# A nanobody against a Blastococcus protein

A surface that mixes hydrocarbon, charge and exposed backbone poses an awkward problem: a binder must cover the greasy parts without stranding polar groups away from water. The target here, an unannotated protein (or possibly one domain of it) from a Blastococcus species, offered such a surface, with a glycine-rich loop near a helix bearing both positive and negative side chains.

Target sequence: MTEAKEQTSVLLNEWSGKLPVFTPSAVDASIGIFGTGSSVIESLKEFISSIPEHGYIAIMAYLDRADDGAITELRKILAHKTKRPVTFGWGPRFLHSTGQFHKGGQRNGAFLQITGACTIDFEIPGKNFGFETLLMAQALGDGRALESRSYPLLRLHLNDREHGIGELLEAARQL

Starting nanobody (VHH, 113 residues): DVQLVESGGGLVQPGGSLRLSCAASESISGIFNLAWYRQGPGEQRELVAVISRSGSTKYADSVKGRFTISRDNAKNMVYLLMSNLRPEDTAVYYCNRNQLGPWGQGTQVTVSS

Here is the predicted structure of the unmutated complex.
């Protein structure tokens, strides 16, 4: 059992099936920032400054592959702007241990989590929590695992996924 | 898991000052964001201040100019220096790593004449 998977279960138990209210440190248009910047651009600049010397950026999108595909452009934009290797992956398939990023040698990743609001938290049969709650527990569980390894971590939450994706891409282009 | 333990709360008069401390069980030098939150009776927990690994800070509007967050990576400590305290600052104060939990017991701050 991976550390990230264990933390997802821990979070779901802590929440007792109810998604907590998370208070961002700032809101830039429709994007909630979980960091120190007052804008998405500021937050991205600080995040980029935190990348290890030989490090890469891993984008972790806890979004809907079918509806939110435009977010995949973020990889190309950040790779161009930072001149760093940039990976992109869809959640919830990030339930694999962050230790898999270390298999076969040393890795110096910086992790950018993109989460988003759901208009409906669809029920999961046999569970006391919905799909939005599960997806958020997976995102925060991944966050716990990454921070336990001292990896840089920034989370941006799209309060409106349709407009937020565009706002995020535009901010990244201005880096 | 990093355990965070809050201390330094107490009863203080309006206009007074307090310094809250948050002791971490493990190194915090690699943790990118550490923050203080507070929760009053019957209220939702709200962000007070956040500090990045590089030392950048962000404050809630209600505490700007009065509170200062800092971190001492060598001592594995996070601090909140609270000045010019007001009755509306009365709450249980918590530190956390960007709301990832787990939450500690918190430390009570009561501002009353």
């Amino acid at each position: 059992m991976t550390e990230a998977k264990e933390q997802t279960s821990v979070l779901l138990n802590e929440w007792s099936g109810k998604l907590p209210v998370f208070t961002p440190s700032a809101v830039d248009a429709s994007i909630g920032i979980f960091g120190t910047g007052s804008s998405v651009i500021e937050s991205l600049k600080e995040f980029i400054s935190s990348i290890p010397e030989h490090g890469y950026i891993a984008i972790m999108a806890y979004l809907d592959r079918a509806d939110d595909g435009a977010i995949t452009e973020l990889r190309k934009i950040l790779a161009h702007k930072t001149k760093r290797p940039v990976t992109f992956g869809w959640g919830p398939r990030f339930l694999h241990s962050t230790g898999q990023f270390h298999k076969g040698g040393q890795r110096n990743g910086a992790f950018l989590q993109i989460t988003g609001a759901c208009t409906i938290d669809f029920e999961i049969p046999g569970k006391n929590f919905g799909f939005e709650t599960l997806l958020m527990a997976q995102a925060l569980g991944d966050g716990r695992a990454l921070e336990s390894r001292s990896y840089p971590l920034l989370r941006l939450h799209l309060n409106d996924r349709e407009h937020g994706i565009g706002e995020l891409l535009e901010a990244a282009r201005q880096l | 898991d990093v355990q965070l333990v809050e201390s330094g709360g107490g009863l203080v008069q309006p206009g007074g000052s307090l310094r809250l401390s948050c002791a971490a069980s493990e190194s915090i030098s690699g943790i990118f964001n550490l923050a203080w939150y507070r929760q009053g009776p019957g209220e939702q927990r709200e962000l007070v201040a956040v500090i990045s690994r590089s030392g950048s800070t962000k404050y809630a509007d209600s505490v700007k100019g009065r509170f200062t967050i800092s971190r001492d990576n060598a001592k594995n400590m996070v601090y909140l220096l609270m000045s010019n305290l007001r009755p509306e600052d009365t709450a249980v104060y918590y530190c956390n790593r960007n709301q990832l939990g787990p939450w500690g017991q918190g430390t009570q701050v009561t501002v009353s004449s």

All structures and effects on binding were inferred by computation, and none was observed in an experiment. A script chose the mutations and applied them to the working design, the best sequence up to that point. Numbering runs sequentially along each chain and follows no antibody scheme. The nanobody's binding loops are called CDR1, CDR2 and CDR3.

## CDR3 position 100 and CDR2 position 52

The first variant changed binder leucine 100 to tryptophan. The starting design had no reliable placement on the target, so the leucine had no contacts to read. Versus that design, the variant was predicted to bind worse and was dropped. It could not be placed reliably either, leaving no structural explanation.

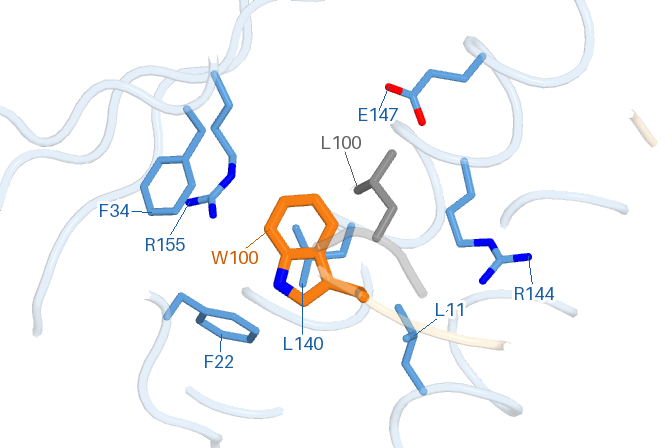
Leucine 100 to tryptophan, with the old side chain in gray, the new one in orange and target residues, including Phe22, Leu140 and Arg144, in blue. Dashes in these pictures mark polar contacts in a single prediction; the text follows the consensus of the predictions, so the two can differ.

In CDR2, binder serine 52, whose contacts were likewise unknown, was changed to alanine. The nanobody ended up with better predicted binding, and this became the working design. The complex now had a definite arrangement, although Ala52 only grazed target Thr36. Losing the hydroxyl may have eased burial or altered the loop, but so faint a contact did not explain the gain.

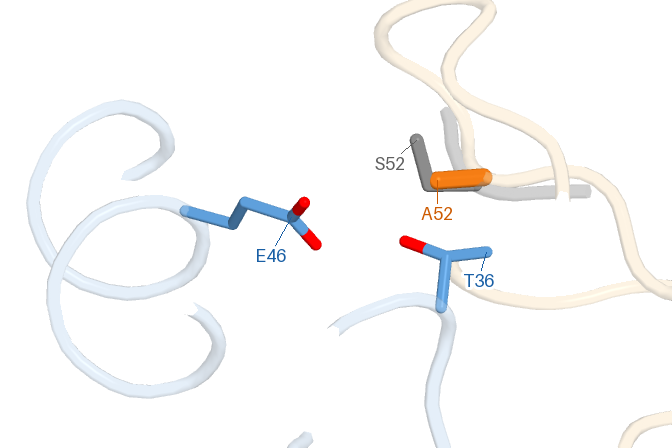
Serine 52 to alanine, with target Thr36 and Glu46.

## Around target Phe34, Thr36 and Arg144

Binder asparagine 98, in CDR3, lay against target Phe34 and hydrogen-bonded to its backbone. Changing it to aspartate seemed neutral for predicted binding, so the asparagine stayed. Asp98 exchanged those contacts for a salt bridge to target Arg144, while binder Leu100 lost its backbone hydrogen bond to that arginine. Binder Phe32 left target Ser50 for Glu147 and Tyr151, bonding to the glutamate through its own backbone. The gains and losses plausibly cancelled.

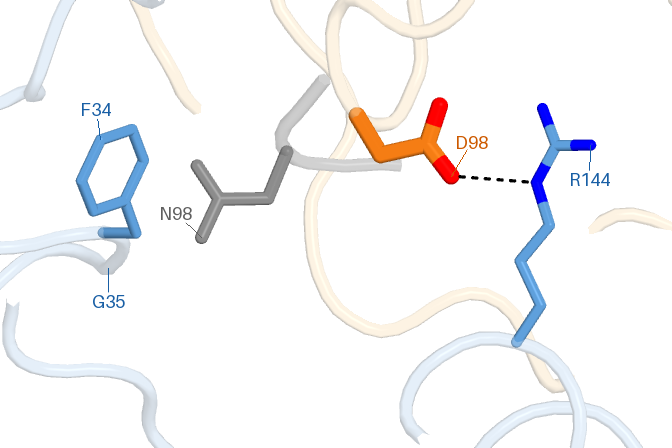
Asparagine 98 to aspartate, with target Phe34, Gly35 and Arg144.

Binder valine 50, which rested on target Thr36 from CDR2, was changed to tyrosine. The computed outcome was a binder likely looser than the working design, and the mutation was discarded. No dependable arrangement emerged, perhaps because the ring needed more room than the valine had occupied.

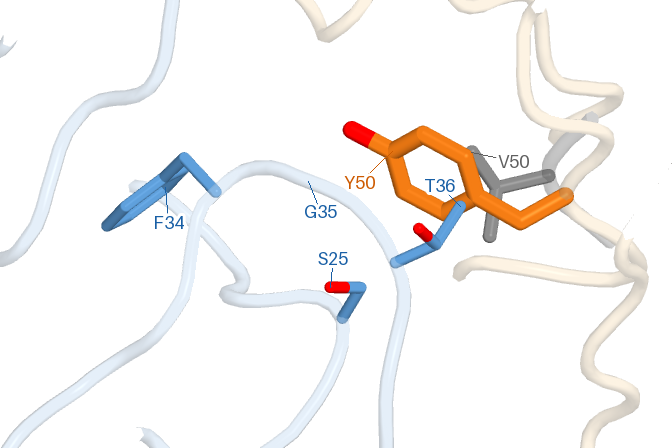
Valine 50 to tyrosine, with target Ser25, Phe34, Gly35 and Thr36.

Next came binder glycine 101 to valine, at a CDR3 position that just brushed target Arg144. Relative to the working design, predicted affinity was sharply lowered, and glycine was kept. The variant's position on the target was uncertain. Glycine permits backbone angles that a branched residue resists, so the loop may have lost its shape.

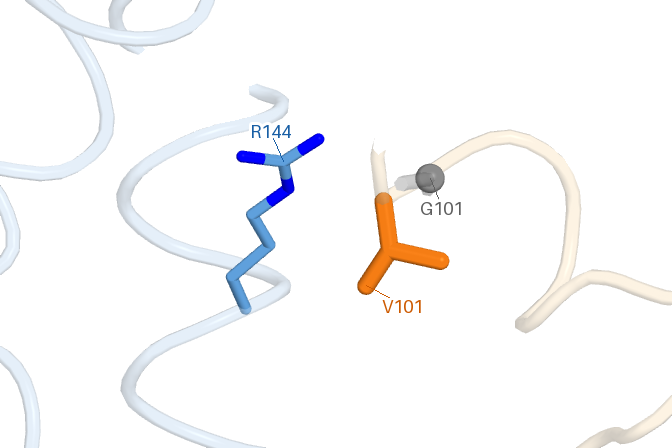
Glycine 101 to valine, with target Arg144.

The same glycine, at the fringe of target Arg144, was then changed to glutamine. When introduced into the working design, this mutation severely impaired modelled binding and was rejected. Again the complex was unresolved. Since a flexible polar side chain and a branched nonpolar one both fared very badly, the likely difficulty was having a side chain there at all.

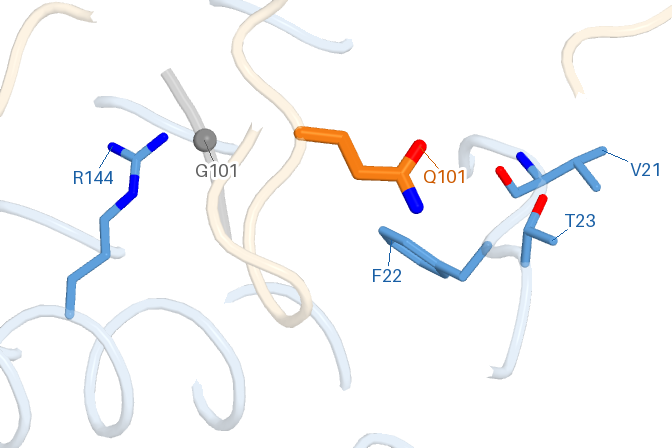
Glycine 101 to glutamine, with target Val21, Phe22, Thr23 and Arg144.

Binder valine 50 to threonine revisited the contact with target Thr36. Versus the working design, this variant was predicted to bind far worse, and valine remained. No trustworthy contacts could be read. Threonine nearly matches valine in shape but replaces a methyl with a hydroxyl. Together with the tyrosine result, this suggested a need for a compact, fully nonpolar side chain.

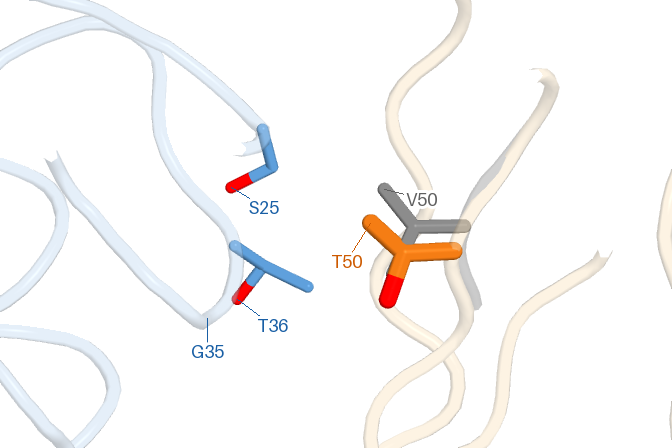
Valine 50 to threonine, with target Ser25, Gly35 and Thr36.

Binder lysine 58, in CDR2, lay across target Ser25 and Thr36. With serine in its place, the nanobody was expected to bind about as well as before, and the mutation was not adopted. Ser58 gave up that packing but hydrogen-bonded to the backbone of target Gly37, apparently an even trade.

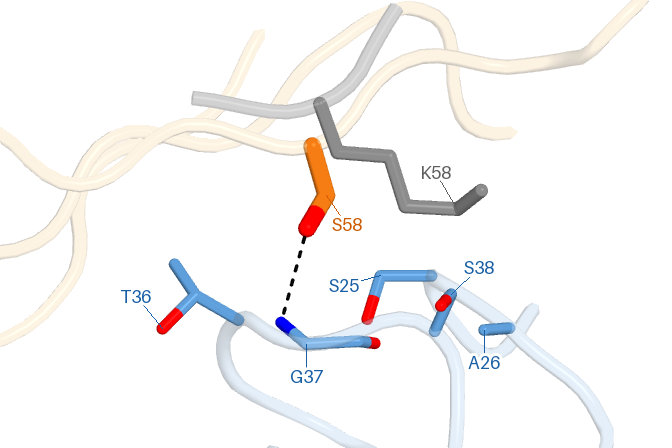
Lysine 58 to serine, with target Ser25, Thr36, Gly37 and their neighbours.

## CDR3 and the charged helix

In the working design, binder leucine 100 nestled against target Leu140, Gly143 and Glu147, and its backbone hydrogen-bonded to Arg144. Changing it to aspartate seemed to hurt predicted binding, so leucine was retained. The variant had no clear binding geometry. A carboxylate would probably suit neither target Leu140 nor the like-charged Glu147. The earlier tryptophan, though tested in a different background, hinted that size mattered as well as hydrophobicity.

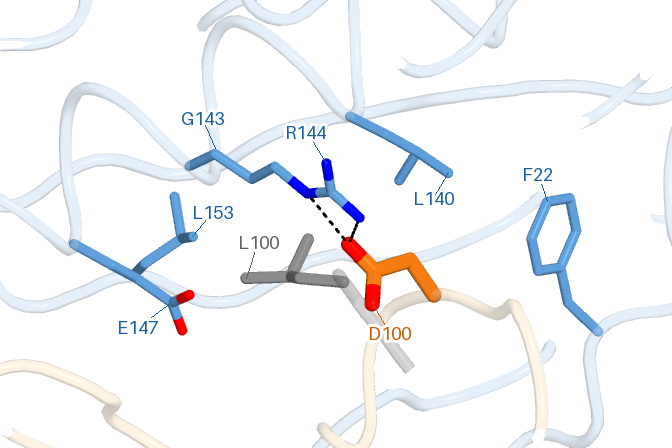
Leucine 100 to aspartate, with target residues including Leu140, Gly143, Arg144 and Glu147.

Binder arginine 97, whose positive charge sat close to that of target Arg144, was changed to tyrosine. The prediction was for looser binding than the working design, which stayed as it was. Removing an apparent repulsion left no credible complex, and the contacts did not say why. The binder's arginine may have supported CDR3 or benefited from target Glu147 nearby.

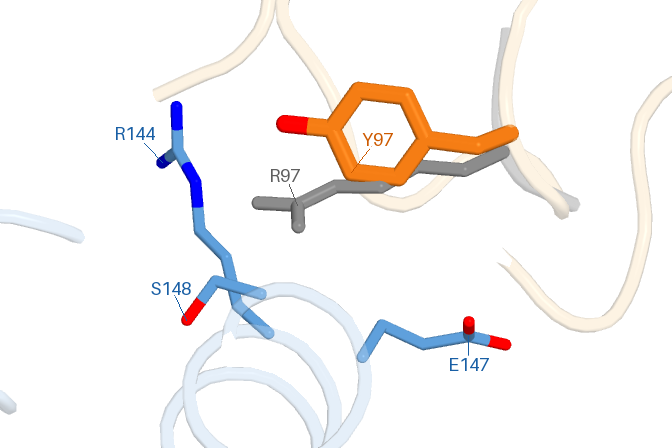
Arginine 97 to tyrosine, with target Arg144, Glu147 and Ser148.

## The glycine-rich loop and the rim of the site

One variant paired binder threonine 57 to lysine, in CDR2, with proline 102 to aspartate, in CDR3. The original residues made only glancing contact with target Thr36 and Arg144, respectively. Relative to the working design, computed affinity was lowered, and neither mutation was kept. The nanobody could not be positioned with confidence. Losing proline's rigidity might have mattered, but the two effects could not be separated.

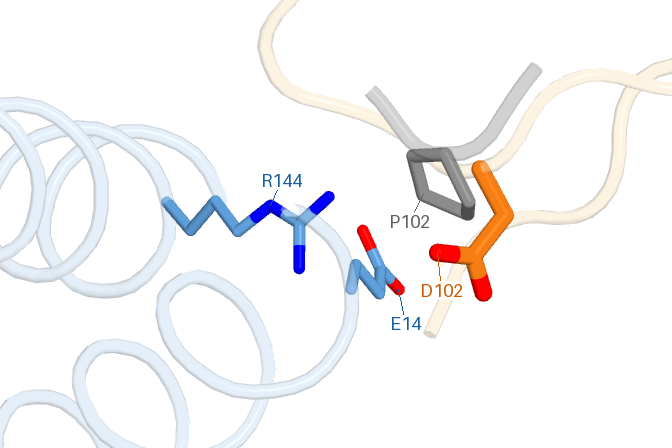
Proline 102 to aspartate, with target Glu14 and Arg144.

Binder phenylalanine 32 to tyrosine, in CDR1, was combined with valine 50 to tyrosine. The phenylalanine had leaned on target Ser50 and Pro152, and the valine on Thr36. Introduced together, the mutations greatly impaired predicted binding and were discarded. No reliable interface remained. Tyrosine at binder position 50 had already been unfavorable alone, and the extra hydroxyl at 32 may have added to the damage, though it was never tested separately.

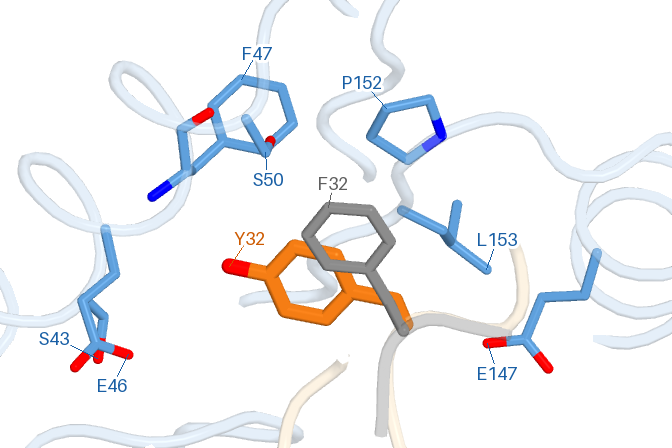
Phenylalanine 32 to tyrosine, with target residues including Ser50, Glu147, Pro152 and Leu153.

Binder asparagine 98 to glutamine lengthened the side chain that touched target Phe34 and bonded to its backbone. Versus the working design, the variant was predicted to bind worse and was set aside. Its placement was uncertain. An extra methylene could have pushed the amide past its partner, and the tolerance of aspartate, which matches asparagine in length, also pointed to reach as the constraint.

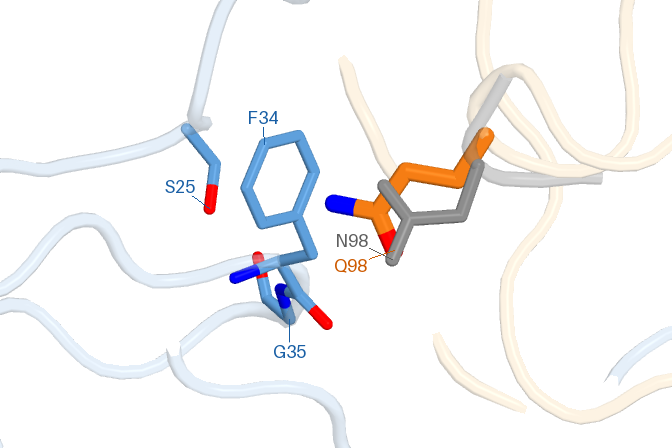
Asparagine 98 to glutamine, with target Ser25, Phe34 and Gly35.

## CDR1, CDR2 and the target strands

Binder asparagine 33, in CDR1, skimmed target Phe34, Gly35, Thr36, Glu147 and Leu153. When it was changed to phenylalanine, the nanobody ended up binding better in the prediction, and the variant became the working design. Phe33 packed against target Gly35, Thr36 and Leu154. Glycine leaves its backbone accessible to a flat ring, which probably filled space between loop and strand that the small amide had left open.

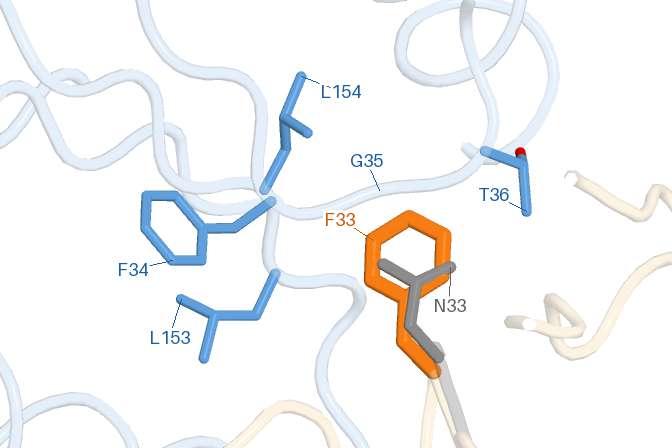
Asparagine 33 to phenylalanine, with target Phe34, Gly35, Thr36, Leu153 and Leu154.

Binder phenylalanine 32 to serine came together with lysine 58 to arginine. At this stage the phenylalanine contacted target Ser50, Pro152 and Leu153, while the lysine covered target Ser25, Thr36 and Ser38. The pair seemed to help predicted binding greatly, and both were carried forward.

Binder Ser32 hydrogen-bonded to the backbone of target Leu153 and, through its own backbone, to Glu147. Binder Arg58 kept the lysine's packing, extended it to target Ala26 and bonded to the backbone of Ser25. Elsewhere, binder Arg97 lost its packing against target Glu147. Satisfying backbone groups on two target strands plausibly outweighed the lost contacts, but neither mutation could be credited alone.

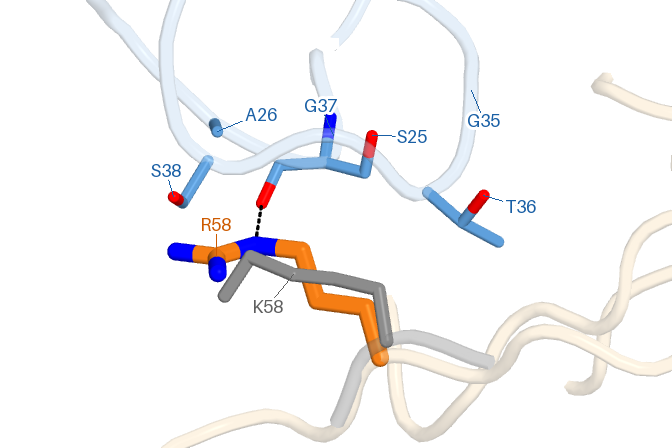
Lysine 58 to arginine, with target residues including Ser25, Ala26, Thr36 and Ser38.

Binder isoleucine 51, in marginal contact with target Thr36 from CDR2, was changed to leucine. The computed outcome was binding likely on par with the working design, so isoleucine stayed. Leu51 was just as peripheral. Binder Val50 gained packing on target Gly35, and binder Ser56 on target Thr36, but these adjustments apparently brought no net benefit.

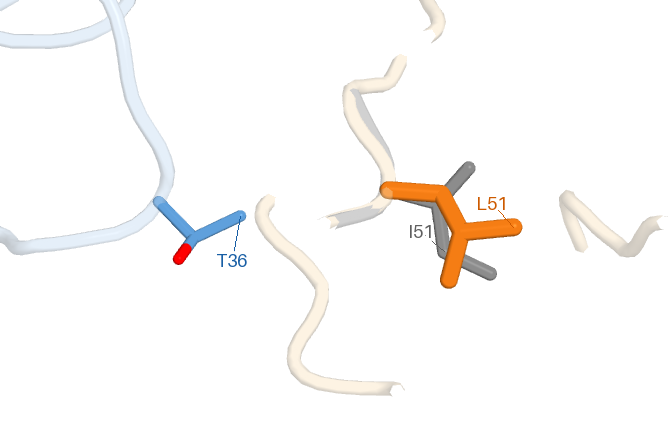
Isoleucine 51 to leucine, with target Thr36.

## The whole interface

The best design overall carried serine 52 to alanine, asparagine 33 to phenylalanine, phenylalanine 32 to serine and lysine 58 to arginine. It was predicted to bind far better than the starting nanobody, with a confidently modelled interface.

Final sequence: DVQLVESGGGLVQPGGSLRLSCAASESISGISFLAWYRQGPGEQRELVAVIARSGSTRYADSVKGRFTISRDNAKNMVYLLMSNLRPEDTAVYYCNRNQLGPWGQGTQVTVSS

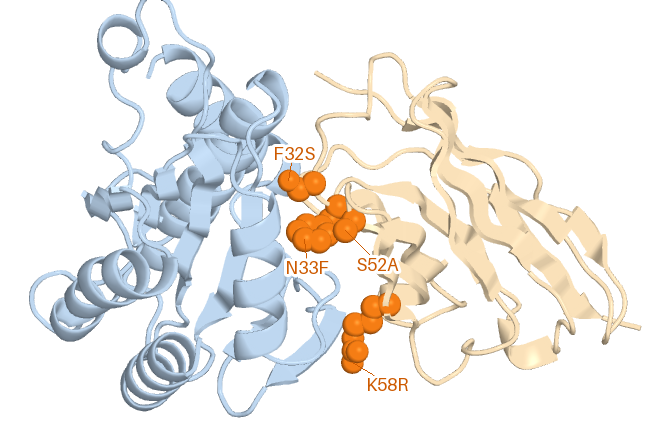
The final complex, with the target in pale blue, the binder in pale orange and the side chains that differ from the start as orange spheres.

The predictions favored nonpolar cover over target Gly35 and Thr36, supplied by an aromatic ring at binder position 33 and a compact valine at 50. Around that patch they favored hydrogen bonds to target backbone, from a short asparagine at 98 and from serine 32 and arginine 58, which were supported only as a pair. Against the helix they preferred leucine at 100, followed by glycine at 101. Alanine was preferred to serine at 52 despite making little contact.

Other binder residues took part without being varied: framework Leu47 rested on target Ser25, Arg53 bonded to the backbone of target Ser150, and Gln99 touched target Phe22 while bonding to the backbone of Thr23.

The predictions argued against a hydroxyl or a large ring at binder position 50, tryptophan or aspartate at 100, extra length at 98, and either side chain tried at 101. They also gave little support to designing by charge alone, since neither adding a salt bridge to target Arg144 nor removing the like charge beside it improved computed binding.